The target is the nickel-type superoxide dismutase maturation protease from Cyanophyceae.

Target sequence, possibly one domain of the protein: MKLRLKLRRDWKEIGLWTLGKRWRFRVTGNSMLPTLHSGEDVLVCPIPRTVKIFPGEIIICRHPQRPSIRLVKRVTEAFYDGSCYVLSDNECEGSDSRSFGVVARELIIGKVTSRLI

Starting antibody Fv, with heavy (H:) and light (L:) chains each numbered sequentially: VH: EVQLVQSGAEVKKPGSSVKVSCKASGGSFRTGTFSWVRQAPGQGLEWMGAIFVRVGATLYAQKFQGRVTITADESTSTAYMELSSLRSEDTAVYYCARVSFFSPAALYWGQGTLVTVSS VL: NFMLTQPHSVSESPGKTVTISCTRSSGSFSRDDVQWYQQRPGSAPTTVIYEGNKRPSGVPDRFSGSIDSSSNSASLTISGLKTEDEADYYCQSIDDIDFTLVFGGGTKLTVL

Predicted starting complex, target first:
């Protein structure tokens, strides 16, 4: 059985947003269905280059071939050099590592920690 | 230390609205989180909602969604709760509280404001 | 969605110890999600325990909080009871699904 962590609202995370330790990101598109819907806001924690990224986490990254585009994806594999193989939660949506390959660490800009509603 | 001073008691008719104020002193108002809790006569405590002042995020209990509005004014260090479409069962003491950043723990309470709804 | 159940009343003699229970109907307590409030007649509530076992400044150490996961309950324990401890006591937690703060029904403590 494959378990995925579900995002939820978290009082502590809103407090961290108040302290400037989170930023708000608006989800666009359907690639993270059913976990995240288009138009939802999430809170994002910056990831310093020294911090390890783990499988199962949801991240904000830049598209490897079009870096002005920001993506929200789930990490399925994290590699020793800090790069990640990422997938959409919506299995029918293939704009992820299946099409553009591994995401280099410098393209990973944040970790999604909670949802707002 | 933090002190919360609320506006005075009010008598209202059914169908009207009430706006209760909560003036905070001590601590930073801008980084404050303020919760509103009411207590009907002889009854327990009931949460209504909260505001995270700096980011403007508001949370409302589902029972009050659509009737309650919680706001804050940084220039006066005052939080507000407005309850509309008042009914007799809204007769209660209304409390504001300053809440912890990291948990929904009320750490400082206002003195309470009695709102009486009668025809 | 869950309820918090407290005994309606408890009593004990001065100098003794009392424990007030708060039982969660579904799901499990996290220590960080449990608060205890004291309310004397005619007064606003005050906080005696937050985040399961922490005391605000000015609250005596004879007030303590704990969680028993086997019974899915939280407890407020007051040792060395004084007549001034006579009050209503409320537990409180959060419903992460509805994002609602939930209060227990309250317990009247009488110090005989």
């Amino acid at each position: 059985m494959k378990l995925r962590l579900k995002l939820r609202r978290d009082w502590k995370e809103i407090g961290l947003w108040t302290l400037g330790k989170r930023w708000r990101f608006r989800v666009t598109g359907n690639s993270m269905l059913p976990t995240l819907h288009s138009g939802e806001d999430v809170l994002v924690c910056p990831i310093p280059r020294t911090v390890k990224i783990f499988p199962g986490e949801i991240i904000i990254c830049r598209h490897p071939q079009r870096p002005s585009i920001r993506l929200v994806k789930r990490v399925t594999e994290a590699f020793y050099d800090g790069s990640c193989y990422v997938l959409s939660d919506n299995e029918c949506e293939g704009s992820d590592s299946r099409s553009f390959g591994v995401v280099a660490r410098e393209l990973i800009i944040g970790k999604v920690t909670s949802r707002l509603i | 230390e933090v002190q919360l001073v609320q506006s005075g008691a009010e008598v209202k008719k059914p169908g009207s609205s009430v706006k209760v104020s909560c003036k905070a002193s001590g601590g930073s108002f801008r980084t404050g989180t303020f919760s509103w809790v009411r207590q009907a006569p002889g009854q327990g405590l009931e949460w209504m909602g909260a505001i995270f002042v700096r980011v403007g995020a508001t949370l409302y209990a589902q029972k009050f969604q659509g009737r309650v509005t919680i706001t804050a004014d940084e220039s006066t260090s005052t939080a507000y709760m407005e309850l509309s479409s008042l009914r007799s069962e809204d007769t209660a003491v209304y409390y504001c509280a300053r809440v912890s950043f990291f948990s929904p723990a009320a750490l400082y309470w206002g003195q309470g404001t009695l709102v009486t709804v009668s025809s | 969605n869950f309820m918090l159940t407290q005994p309606h009343s408890v009593s004990e003699s001065p100098g003794k110890t009392v424990t007030i229970s708060c039982t969660r109907s579904s799901g499990s307590f996290s220590r960080d999600d449990v608060q205890w409030y004291q309310q004397r007649p005619g007064s606003a509530p005050t906080t005696v325990i937050y985040e399961g076992n922490k005391r605000p400044s000015g609250v005596p150490d004879r007030f303590s909080g704990s969680i028993d996961s086997s019974s899915n309950s939280a407890s407020l324990t007051i040792s060395g009871l004084k007549t001034e401890d006579e009050a209503d006591y409320y537990c409180q937690s959060i419903d992460d699904i509805d994002f609602t703060l939930v209060f227990g029904g309250g317990t009247k403590l009488t110090v005989l």

All structures and changes in binding described here are a computational model's predictions, not measurements.

## Trial 1: H:L59N

What happens when leucine H:L59 in CDR-H2 becomes asparagine?

Result: Predicted binding is reduced. The leucine rests against target W11, and the variant cannot be placed on the target with confidence. Asparagine is similar in size but polar, so it probably makes a poorer partner for the indole ring. The leucine stays.

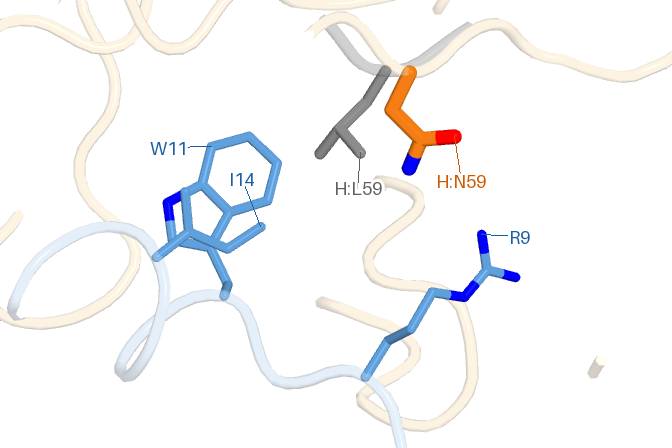
H:L59N laid onto the earlier design's pose, with the old side chain gray, the new one orange and target R9, W11 and I14 blue. Each close-up shows one of several predicted models, with close polar atoms joined by dashes; the text follows the consensus of the predictions, so the two can differ.

## Trial 2: H:A50R

How does arginine fare in place of H:A50, also in CDR-H2?

Result: The variant ranks worse than the start. The alanine's methyl group touches target W11, whereas the arginine variant has no reliable pose. A long, charged side chain may be hard to accommodate so near the tryptophan, and alanine is retained.

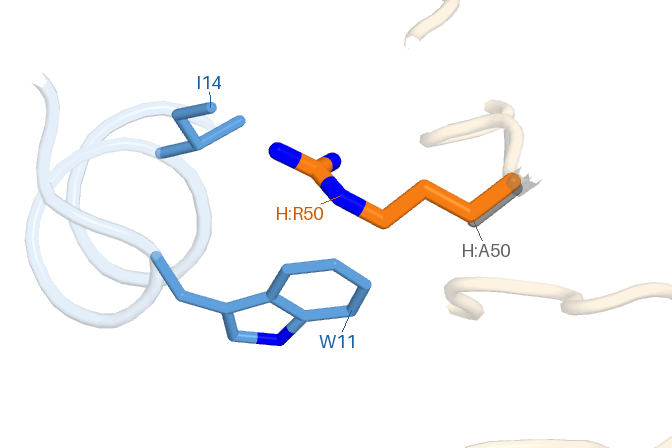
H:A50R laid onto the earlier design's pose, beside target W11 and I14.

## Trial 3: H:F102E

What is the effect of glutamate at H:F102 in CDR-H3?

Result: The substitution is predicted to be deleterious and is dropped. The phenylalanine lies across target K12, L16 and L19. Glutamate could in principle pair with the lysine, but no dependable pose emerges to support that. Losing the ring's nonpolar contact with the leucines is the likely cost.

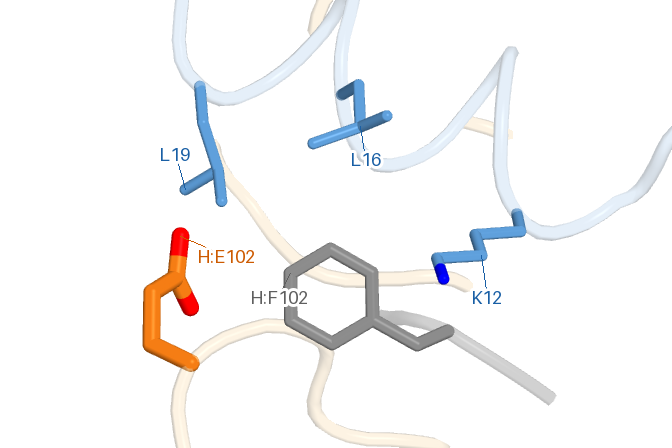
H:F102E laid onto the earlier design's pose, with target K12, L16 and L19.

## Trial 4: H:F52Y

Does it matter if H:F52 in CDR-H2 gains a hydroxyl, becoming tyrosine?

Result: The modelled interface deteriorates. The phenylalanine contacts target W11 and I14, and with tyrosine the binder's placement becomes uncertain. One possible reason is that the hydroxyl finds no hydrogen-bond partner in these nonpolar surroundings. The start remains the best design so far.

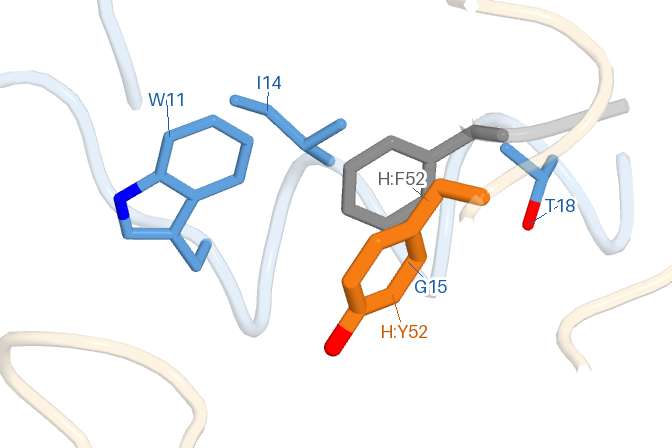
H:F52Y with target W11, I14, G15 and T18.

## Trial 5: H:A57Y

What follows from exchanging H:A57 in CDR-H2 for tyrosine?

Result: Predicted binding is greatly improved. Alanine only grazes target I14 and W17. Tyrosine packs against both, reaches target L116 and hydrogen-bonds to that residue's backbone. Elsewhere, H:T31 gains contact with target L19.

The ring appears to fill space that a methyl group leaves open, spanning the target's helical surface and a neighbouring loop, where its hydroxyl can find a partner. H:A57Y is carried forward.

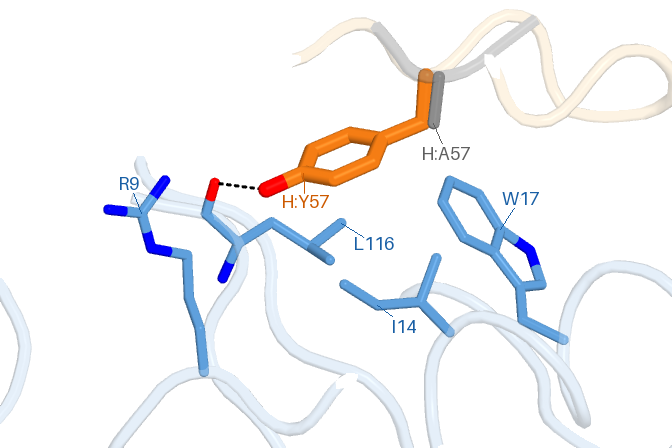
H:A57Y with target R9, I14, W17 and L116.

## Trial 6: L:D98Q

How does the design respond to glutamine at L:D98 in CDR-L3?

Result: It ranks better than the best design so far. The aspartate uses its backbone to hydrogen-bond to target R9, while the glutamine only brushes that residue, and H:T31 loses its contact with target L19. The substitution removes a negative charge and lengthens the side chain, but the contacts do not explain the gain. L:D98Q is kept alongside H:A57Y.

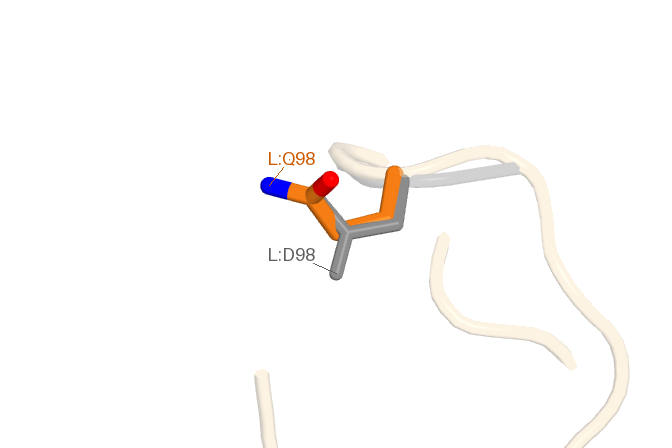
L:D98Q, with no target residue close enough to be drawn.

## Trial 7: H:V55I/H:L59N/L:I94Y

What do isoleucine at H:V55 and asparagine at H:L59 in CDR-H2 do together with tyrosine at L:I94 in CDR-L3?

Result: The modelled interface deteriorates sharply. H:I55 keeps the valine's contact with target W17 and adds target T18. L:Y94 lies against target W11, as the isoleucine does, and hydrogen-bonds to the backbone of target R9. L:D96 also gains a salt bridge to target R8. However, H:N59 gives up the leucine's packing against target W11 and scarcely reaches target R9.

H:L59N is a plausible cause, since it is also unfavorable alone in trial 1, but the other two substitutions may contribute. None of the three is kept.

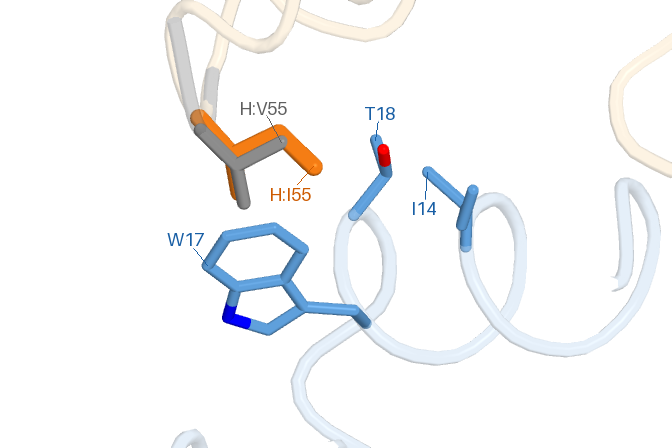
H:V55I with target I14, W17 and T18.

## Trial 8: H:Y57N

What if the tyrosine now at H:Y57 becomes asparagine?

Result: Predicted binding is strongly reduced. Asparagine still touches target W17, but loses target I14 and L116, including the hydrogen bond to the latter's backbone. A new contact between H:T33 and target W11 does not compensate. Both alanine and asparagine fall far short here, suggesting that the position needs the reach and broad surface of the tyrosine, which stays.

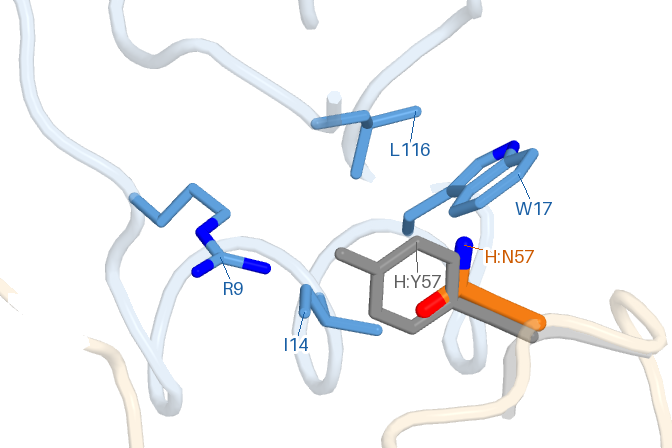
H:Y57N with target R9, I14, W17 and L116.

## Trial 9: L:I94L

How does leucine compare with its isomer isoleucine at L:I94 in CDR-L3?

Result: The substitution is predicted to be neutral. Either side chain sits against target W11, so this contact seems tolerant of where the chain branches. A salt bridge appears between L:D96 and target R8 without lifting the ranking. Isoleucine is retained.

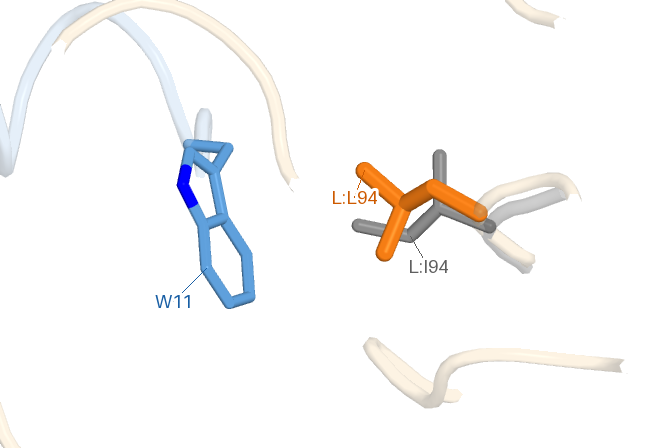
L:I94L beside target W11.

## Trial 10: H:F52S

What comes of placing serine at H:F52 in CDR-H2?

Result: The variant ranks worse and is set aside. In the best design so far, the phenylalanine covers target W11, I14 and G15. With serine the binder adopts a different pose, in which this residue meets target W17 and T18 and hydrogen-bonds to T18. Taken with trial 4, this points to a need for a large, wholly nonpolar side chain: serine lacks the bulk, and both replacements introduce a hydroxyl.

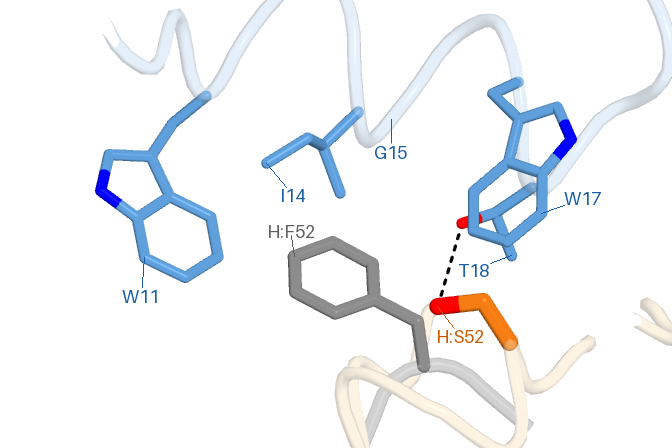
H:F52S with target W11, I14, G15, W17 and T18.

## Trial 11: H:V99W

How does tryptophan perform at H:V99 in CDR-H3?

Result: It is predicted to be highly deleterious. The valine contacts target W11. Tryptophan instead lies against target L19 and G20 and hydrogen-bonds to the L19 backbone, while L:I94 also loses touch with target W11. The bulky ring probably cannot fit where valine sits, and its new contacts seem a poor exchange for packing around target W11. Valine stays.

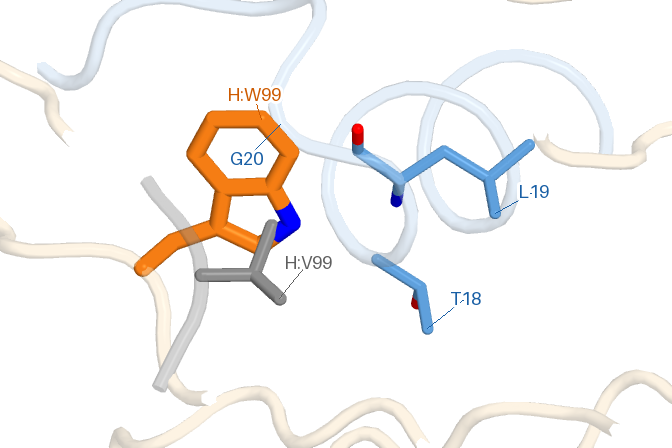
H:V99W, with the old binder laid onto the new pose, near target T18, L19 and G20.

## Trial 12: H:P104Y

What happens when proline H:P104 in CDR-H3 gives way to tyrosine?

Result: Predicted binding is reduced. Tyrosine preserves the proline's contact with target W11 and adds target K12. Farther away, H:T31 meets target L19, and H:R54 gains hydrogen bonds to target W17 and T18.

The losses fall within CDR-H3: H:V99 leaves target W11, H:F102 leaves target L19, and the H:S103 backbone no longer hydrogen-bonds to target W11. Proline restricts the backbone, so it may hold the loop in the shape those contacts require. It is retained.

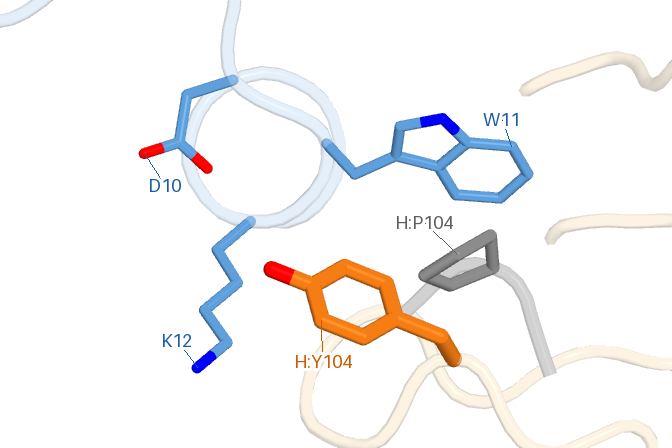
H:P104Y with target D10, W11 and K12.

## Trial 13: L:D96Y

What does tyrosine do in place of aspartate L:D96 in CDR-L3?

Result: Predicted binding is essentially unchanged. The aspartate makes only glancing contact with target R8, whereas tyrosine packs against it. Aromatic rings can pair well with arginine, but this one may merely replace the aspartate's charge attraction with something of similar value. The substitution is not adopted.

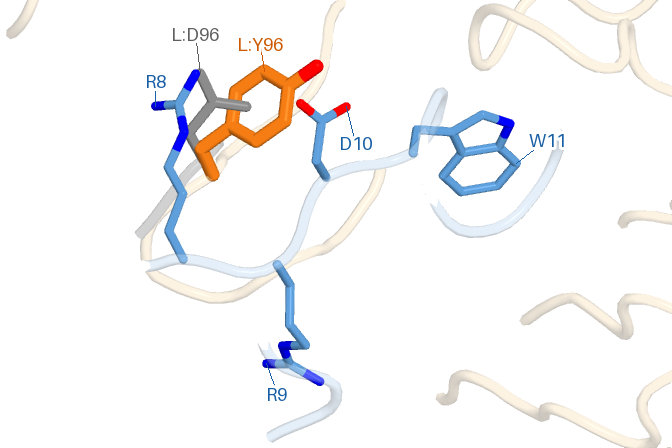
L:D96Y with target R8, R9, D10 and W11.

## Trial 14: H:T31Y

Where does the design rank with tyrosine at H:T31 in CDR-H1?

Result: It ranks about level with the best design so far. Threonine hardly reaches target T18, while tyrosine settles against target T18 and L19. The extra contact brings no evident benefit, perhaps because H:R54, H:F101 and H:F102 already cover that patch. Threonine stays.

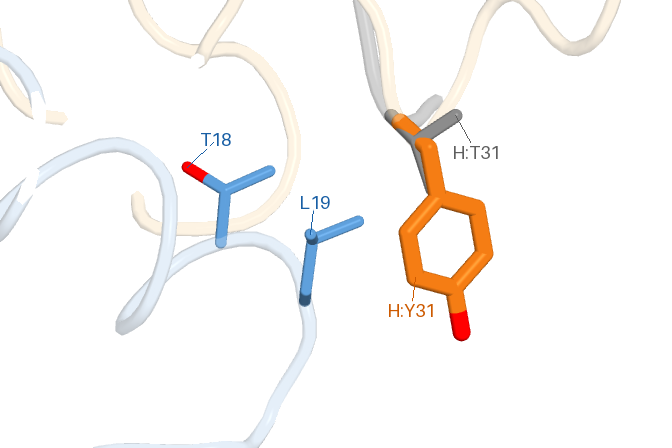
H:T31Y with target T18 and L19.

## Trial 15: H:T33V/H:F101L/L:I97D

What is the combined effect of valine at H:T33 in CDR-H1, leucine at H:F101 in CDR-H3 and aspartate at L:I97 in CDR-L3?

Result: The modelled interface improves. H:V33 packs against target W11, which the threonine only skims. H:L101 keeps the phenylalanine's contact with target L19 and adds target G15 and T18. L:I97D trades a faint contact with target R8 for one with target R9. Elsewhere, H:F102 gains target G15, and L:I94 loses target W11.

Replacing threonine's hydroxyl with a methyl group may suit the tryptophan, leucine may fit the helix more closely than a flat ring, and aspartate may complement the nearby arginines. None is tested alone, so the credit cannot be divided. All three are carried forward.

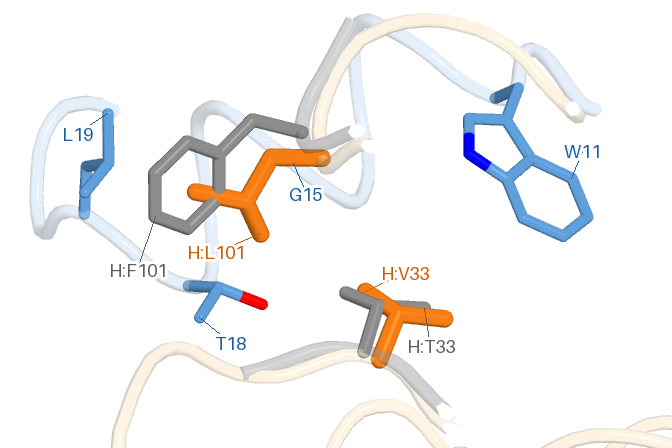
H:F101L and H:T33V with target W11, G15, T18 and L19.

## The final design

The best design overall carries H:T33V/H:A57Y/H:F101L/L:I97D/L:D98Q. It ranks far better than the start, and its interface is predicted with confidence.

Its sequence is: VH: EVQLVQSGAEVKKPGSSVKVSCKASGGSFRTGVFSWVRQAPGQGLEWMGAIFVRVGYTLYAQKFQGRVTITADESTSTAYMELSSLRSEDTAVYYCARVSLFSPAALYWGQGTLVTVSS VL: NFMLTQPHSVSESPGKTVTISCTRSSGSFSRDDVQWYQQRPGSAPTTVIYEGNKRPSGVPDRFSGSIDSSSNSASLTISGLKTEDEADYYCQSIDDDQFTLVFGGGTKLTVL

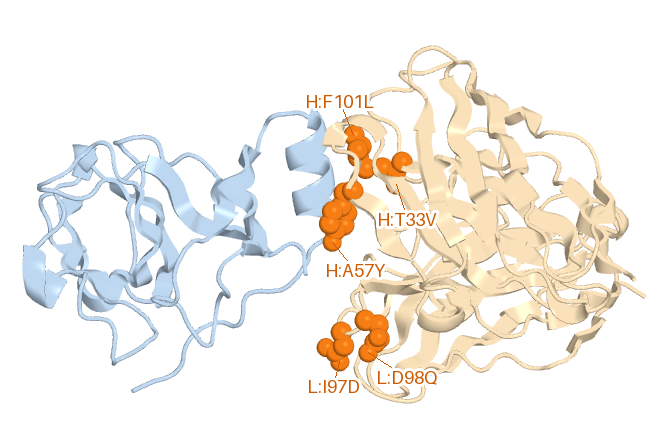
The whole final complex, with the target pale blue, the binder pale orange and the side chains that differ from the start as orange spheres.

## What this target wants

The predictions favor a close, largely nonpolar fit around target W11 and along the helical surface running to target L19. In the final design, target W11 is surrounded by aliphatic side chains at H:V33, H:L59 and H:V99, proline at H:P104, and phenyl rings at H:F52 and L:F99. Farther along, hydrophobic H:L101 and H:F102 cover target G15, L19 and their neighbours. The largest predicted gain from a single substitution comes from H:Y57, an aromatic residue long enough to span target I14, W17 and L116 and hydrogen-bond to the L116 backbone.

The other hydrogen bonds also involve main-chain atoms. H:R54 bonds to the backbone of target T18, the H:S100 and H:S103 backbones to target W11, and the L:Q98 backbone to target R9, although glutamine's advantage there remains unexplained.

The predictions disfavor polar or charged replacements at H:F52, H:L59 and H:F102, much larger residues at H:A50 and H:V99, short ones at H:Y57, and tyrosine in place of H:P104. Extra aromatic contact at H:T31 or L:D96 makes little difference, and new contacts elsewhere are no dependable substitute for the heavy chain's packing around target W11.